The target was an endonuclease from Gammaproteobacteria, or possibly one domain of it: MNWSVYIIIASDHSLYTGITTDICRRWKQHSDGKGGARYFRGRKPTWLAYFEPGHDRSTASRREAEIKKWPKQKKQALLQSDSNQVSQLNGLLPTAT

The starting design was a helical minibinder of 63 residues: LREEIKRKVDSLRRKGLSFEAIVSIVWLQMAENKESKELREIAENASPEEFVELVREALRELQ

This is the structural model for those sequences.
């Protein structure tokens, strides 16, 4: 129950979907370029736009795969949904401050 | 220009969205705006910090 699904807005206005057990560590990896996704080699993570905690490894992985298949407009709809708990991270991560 | 941003911010605010969600959605929508080249240029040229302040100012004016 310690897995989370997240979406990062990148500097090119694209959306990156991932999962993690430690969102703070994962953010640092992406922004520092040490252990982060290759997606961020040519673009910067600007802020965390989506956070969906309460998963286990299996459910997080399935949710991630599902979201990655969605068109951008459908991913944007998640940002408006009640499942988005990104505000819990205010003051801890760049969430548009 | 600012009226378009303020109008979109107000709509999302009334839906109860967090500040973070509002900033993210407006940022993405401005980059995809096909009716206004000026809004797209702002989205492409503004720093993330400048854009956050634009949304913050719009919210301040609506309250």
């Amino acid at each position: 129950m310690n897995w989370s699904v997240y979406i990062i807005i990148a500097s090119d206005h694209s959306l990156y979907t991932g999962i993690t057990t430690d969102i703070c560590r994962r953010w640092k990896q992406h922004s520092d370029g040490k252990g982060g996704a290759r997606y961020f080699r040519g673009r910067k993570p600007t802020w965390l736009a989506y956070f969906e905690p309460g998963h286990d490894r299996s459910t997080a992985s399935r949710r991630e795969a599902e979201i990655k298949k969605w068109p951008k407009q459908k991913k944007q709809a998640l940002l408006q949904s009640d499942s988005n708990q990104v505000s819990q991270l205010n003051g801890l991560l760049p969430t548009a401050t | 220009l600012r009226e378009e941003i303020k109008r979109k911010v107000d709509s999302l605010r009334r839906k109860g969205l967090s500040f973070e969600a509002i900033v993210s959605i407006v940022w993405l929508q401005m980059a995809e705006n096909k009716e206004s080249k000026e809004l797209r240029e702002i989205a492409e040229n503004a720093s993330p910090e400048e854009f956050v302040e634009l949304v913050r100012e719009a919210l301040r004016e609506l309250q």

The site on the target combined a strand region, including Ile9, His13, Leu15 and Thr46 through Ala49, with helical residues Lys72, Gln76, Leu79, Gln80, Val86 and Ser87 and a few loop residues such as Thr95. Nothing was measured at the bench; every structure was computed, and every effect was judged from the predicted interface. Each design was made from, and compared with, the best one up to that point, called here the parent sequence. All edits were to the binder.

The first design combined L28I in helix 2 with F51L in helix 4. The starting binder could not be placed reliably on the target, so neither old residue had known partners. The pair ranked worse and was dropped. Placement stayed uncertain, leaving no contacts to explain the result.

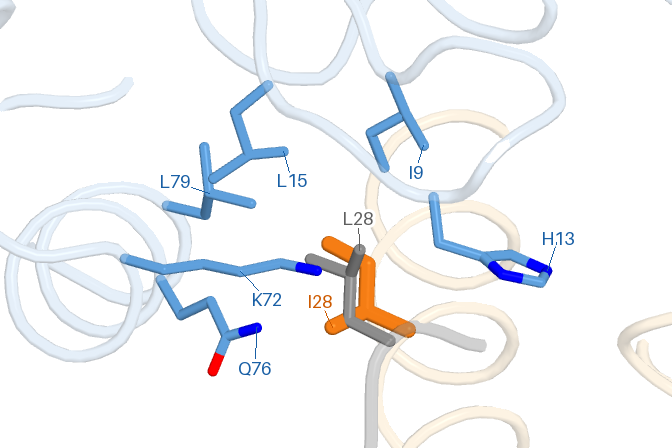
L28I near the target's Ile9, His13 and Gln76, with the old side chain gray, the new one orange and target residues blue. Each close-up shows one of several predicted models, with close polar atoms joined by dashes; the text goes by what most predictions agree on, which may be fewer bonds.

W27H and A43E made a large aromatic in helix 2 smaller and more polar, and added a charge to helix 3. Predicted affinity fell. The binder again had no dependable position, and the two effects could not be separated.

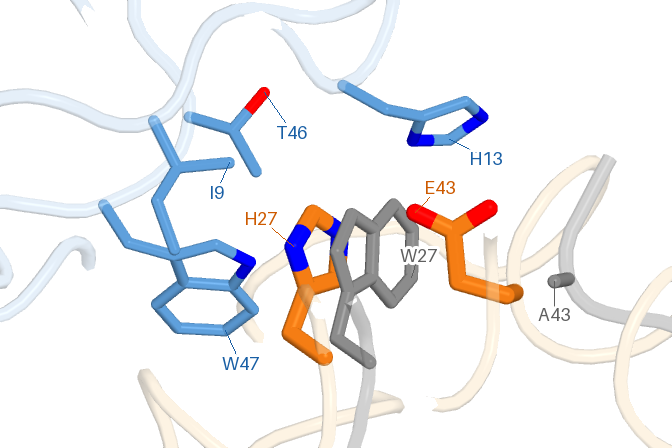
W27H and A43E, with the target's Ile9, His13, Thr46 and Trp47.

Next, A31T put a branched side chain into helix 2, while R56K exchanged one basic residue for another in helix 4. The calculation disfavored the pair. Threonine suits a helix less well than alanine, but with the docking unresolved that was only a possible cause.

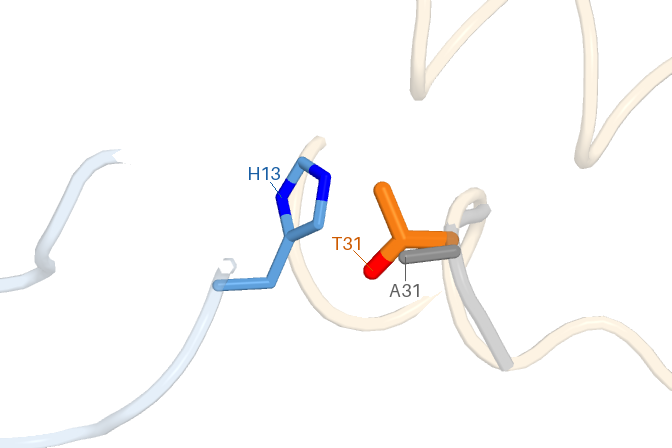
A31T and the target's His13.

F19V and W27S replaced two aromatics of helix 2 with much smaller residues. This was predicted to be deleterious, and no clear binding mode emerged. Both designs lacking the binder's Trp27 had now lost ground, though each carried a second edit.

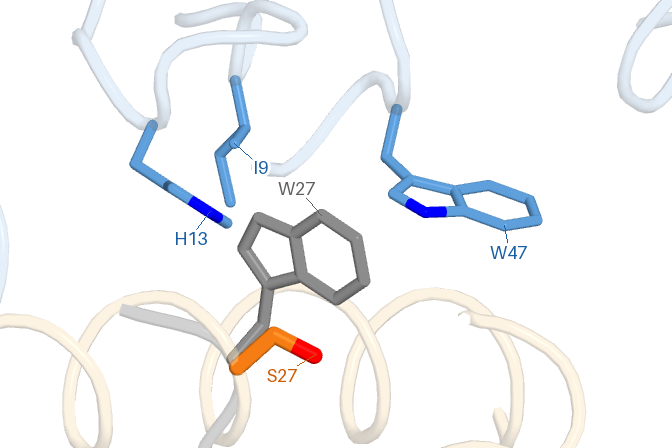
W27S among the target's Ile9, His13 and Trp47.

S24A removed a hydroxyl from helix 2, at a position whose partners were still undefined. It was predicted to be neutral, and the parent sequence was kept. A slightly more hydrophobic residue here was not enough to settle the binder on the target.

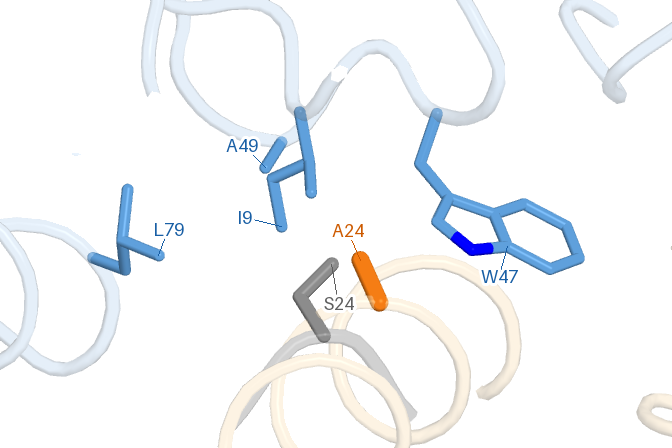
S24A with the target's Ile9, Trp47, Ala49 and Leu79.

E20K reversed a charge near the start of helix 2. The design ranked worse, with its placement still unresolved. An acidic residue generally suits the positive end of a helix dipole better than lysine does, which may have contributed.

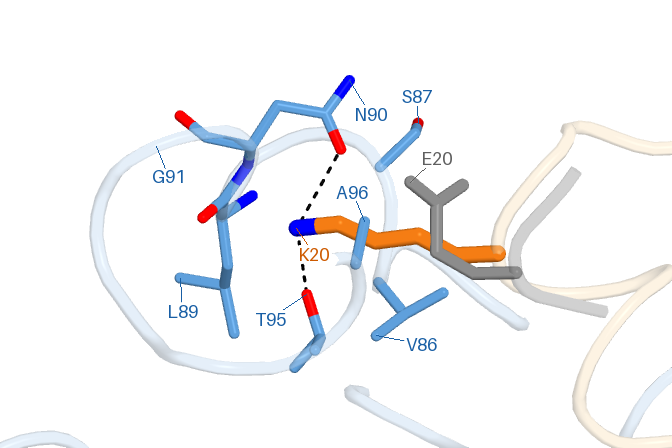
E20K beside the target's Val86, Ser87 and Asn90.

L17Y brought a larger, partly polar ring into the loop between helices 1 and 2. The result was a predicted loss, and there was no trustworthy interface to account for it. The starting design remained the parent sequence.

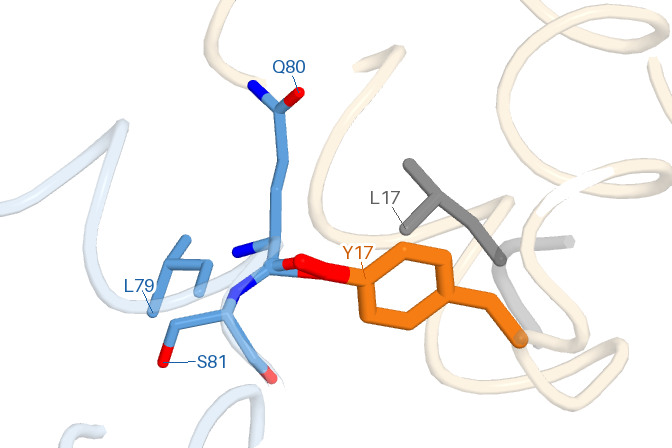
L17Y with the target's Leu79, Gln80 and Ser81.

L12P placed a proline in helix 1, replacing a leucine that likewise had no assignable partners. Predicted affinity rose sharply, and this became the parent sequence. The binder now took up a defined position, yet Pro12 itself made no consistent contact with the target. Proline lacks a backbone NH and tends to bend or break a helix, so it may have acted by reshaping the binder; the contacts did not reveal the cause.

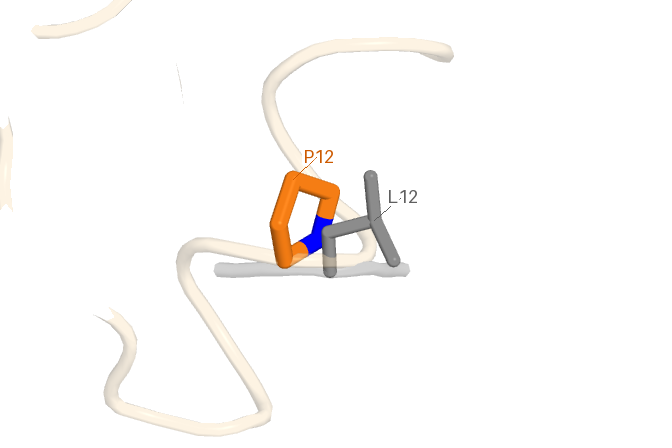
L12P, with no target residue near enough to be drawn.

I25V trimmed a methyl group from a helix 2 residue that lay against the target's Leu79 and Gln80. It gave a predicted gain and was carried forward. In this model Val25 touched only Gln80, so added contact at that position was not the explanation. The shorter side chain perhaps let the two helices sit together more comfortably.

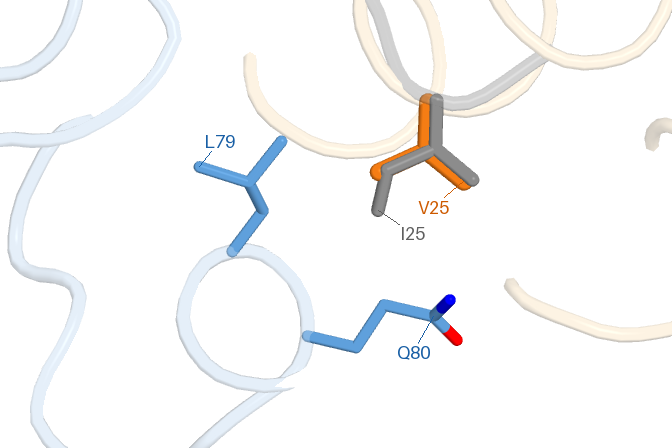
I25V and the target's Leu79 and Gln80.

F51G removed the helix 4 ring that rested on the target's Trp47. The design ranked far worse, and the binder lost its defined position. Glycine offers nothing to cover an indole and also loosens a helix, and either could have mattered.

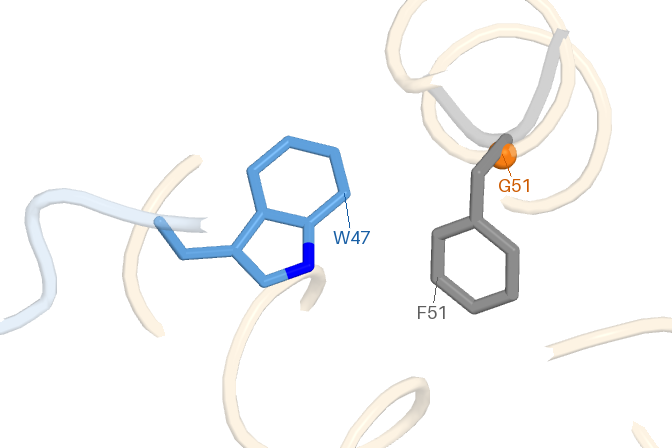
F51G laid onto the parent's pose, with the target's Trp47.

P48N changed the start of helix 4, where the proline touched the target's Pro94. The calculation favored it, and it joined the parent sequence. Asn48 hydrogen-bonded to the backbone of the target's Thr46 and lay against Trp47. Elsewhere, the binder's Ser18, Phe19 and Glu49 lost their contacts with the target's Ser87, Leu93 and Pro94, respectively. A hydrogen bond to the strand, which proline's side chain could not make, apparently outweighed those peripheral contacts.

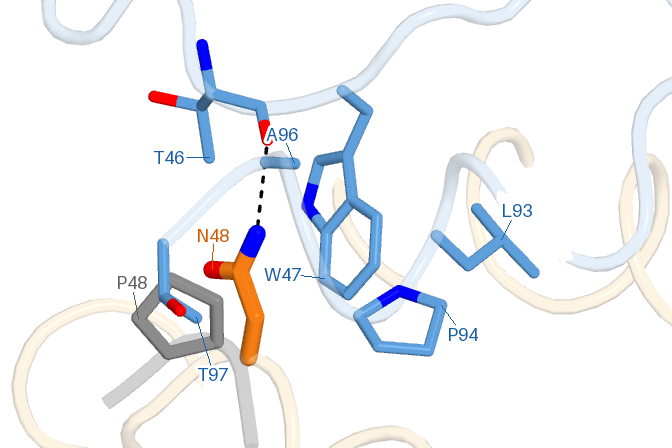
P48N with the target's Thr46, Trp47, Leu93 and Pro94.

D10N neutralized an aspartate in helix 1 that did not regularly reach the target. Predicted affinity was essentially unchanged, and the edit was not kept. Asn10 also stayed clear of the interface, consistent with this charge mattering little.

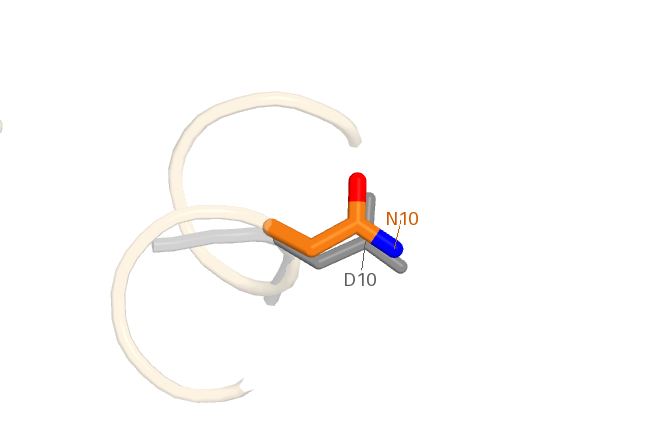
D10N, with no target residue close enough to show.

S24L and N48H enlarged two interface residues. The binder's Ser24 had sat against the target's Trp47 and Ala49, while Asn48 had engaged Trp47 and the Thr46 backbone. Together the edits were predicted to be strongly deleterious, and the docking became uncertain again. Leucine may have crowded the strand, or histidine may have spoiled the hydrogen bond; the design could not distinguish these.

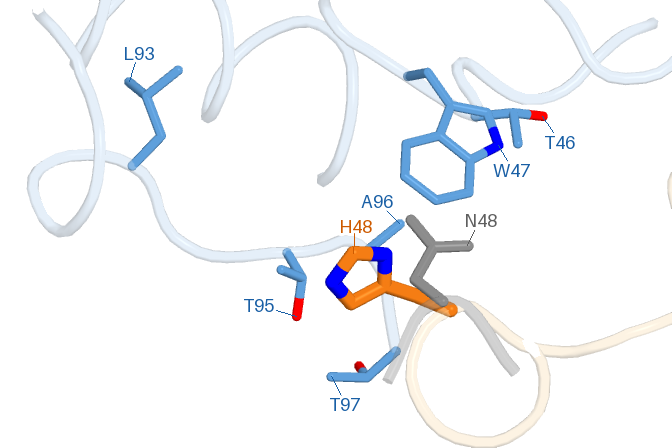
N48H with the target's Thr46, Trp47 and Thr95.

A31G removed a helix 2 methyl that touched the target's His13, and E49K reversed a helix 4 charge that no longer had a regular partner on the target. A large predicted loss followed, with no reliable placement. Losing the methyl and making helix 2 more flexible was a plausible cause, but the charge reversal could not be excluded.

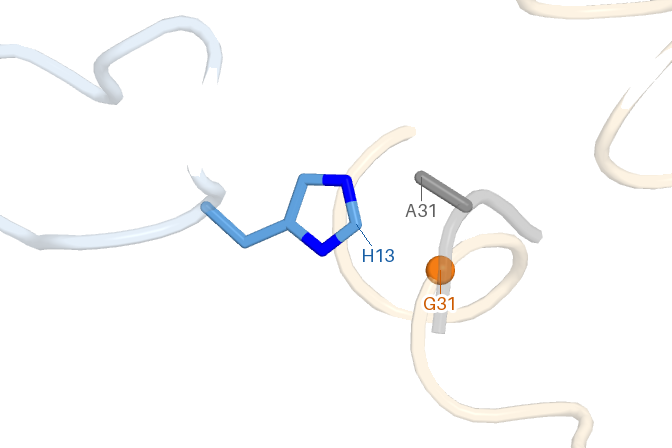
A31G superposed on the parent's pose, with the target's His13.

F51E put a carboxylate in place of the phenyl ring that met the target's Trp47. Predicted affinity fell steeply, and the binding mode dissolved. Glutamate is a much better helix former than glycine, so the similar results of the two suggested that the hydrophobic ring itself mattered. The early loss with F51L was compatible with this, though that edit was not tested alone.

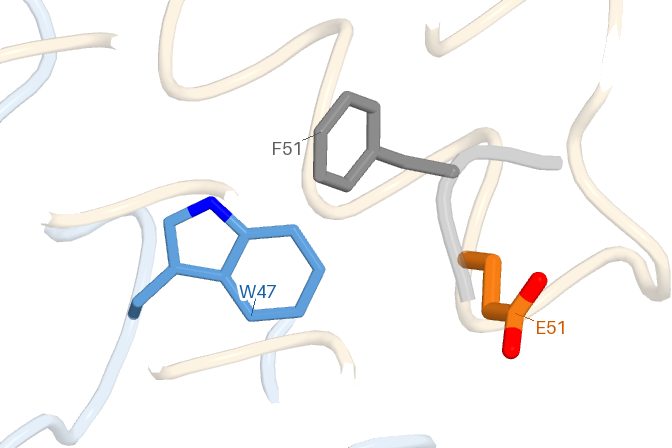
F51E overlaid on the parent's pose, with the target's Trp47.

K8L changed a helix 1 lysine lying away from the interface, and S24P changed the serine facing the target's Trp47 and Ala49. The design ranked better, and both edits entered the parent sequence. Leu8 stayed off the target, while Pro24 kept the serine's partners. A compact, nonpolar ring may have suited the indole without leucine's reach, but alanine had made no difference in the undocked starting design, and the gain could also have come from Leu8 acting on the fold.

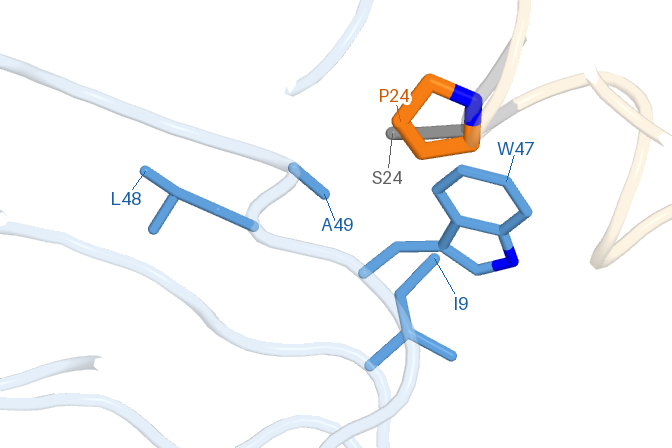
S24P with the target's Ile9, Trp47, Leu48 and Ala49.

E32T shortened a helix 2 glutamate that lay against the target's His13, hydrogen-bonded to it and formed a salt bridge with Lys72. The design ranked about level with the parent sequence, which was retained. Thr32 still touched His13 but made neither polar interaction. These probably added little overall, as often happens when exposed polar groups compete with water.

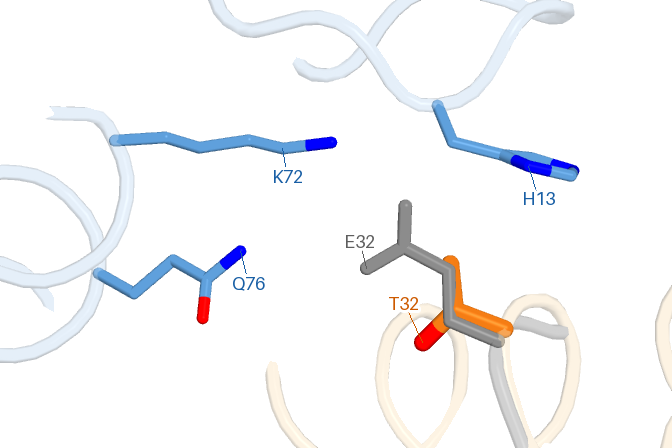
E32T with the target's His13, Lys72 and Gln76.

The best design overall carried K8L, L12P, S24P, I25V and P48N, ranked far better than the start, and had a confidently predicted interface: LREEIKRLVDSPRRKGLSFEAIVPVVWLQMAENKESKELREIAENASNEEFVELVREALRELQ

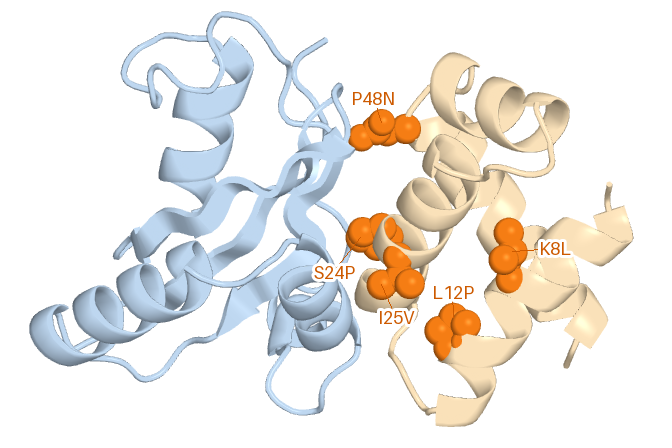
The whole final complex, with the target pale blue, the binder pale orange and side chains that differ from the start as orange spheres.

The predictions favored a binder that surrounded the target's Trp47 with largely nonpolar surface, supplied by Val23, Pro24, Trp27, Phe51 and Val52. The evidence was clearest at binder position 51, where phenylalanine was strongly preferred to glycine or glutamate. Asparagine was favored over proline at 48, where it could bond to the target's Thr46 backbone. The binder's Trp27 and Leu28 covered the target's Ile9 and His13, and Ala31 also met His13. Valine was preferred to isoleucine at 25, which in the final model touched the target's Leu79 and Gln80.

Around the rim, the binder's Lys15 hydrogen-bonded to the target's Gln80, and Glu32 and Glu44 to His13, although the polar interactions of Glu32 appeared dispensable. Away from the interface, Pro12 gave the largest predicted gain, probably through the binder's shape. The calculation disfavored lysine at 20 and tyrosine at 17, both before the binder had a defined pose. On the weaker evidence of paired edits, it also argued against shrinking Trp27, replacing Ala31, or putting bulkier residues at 24 and 48.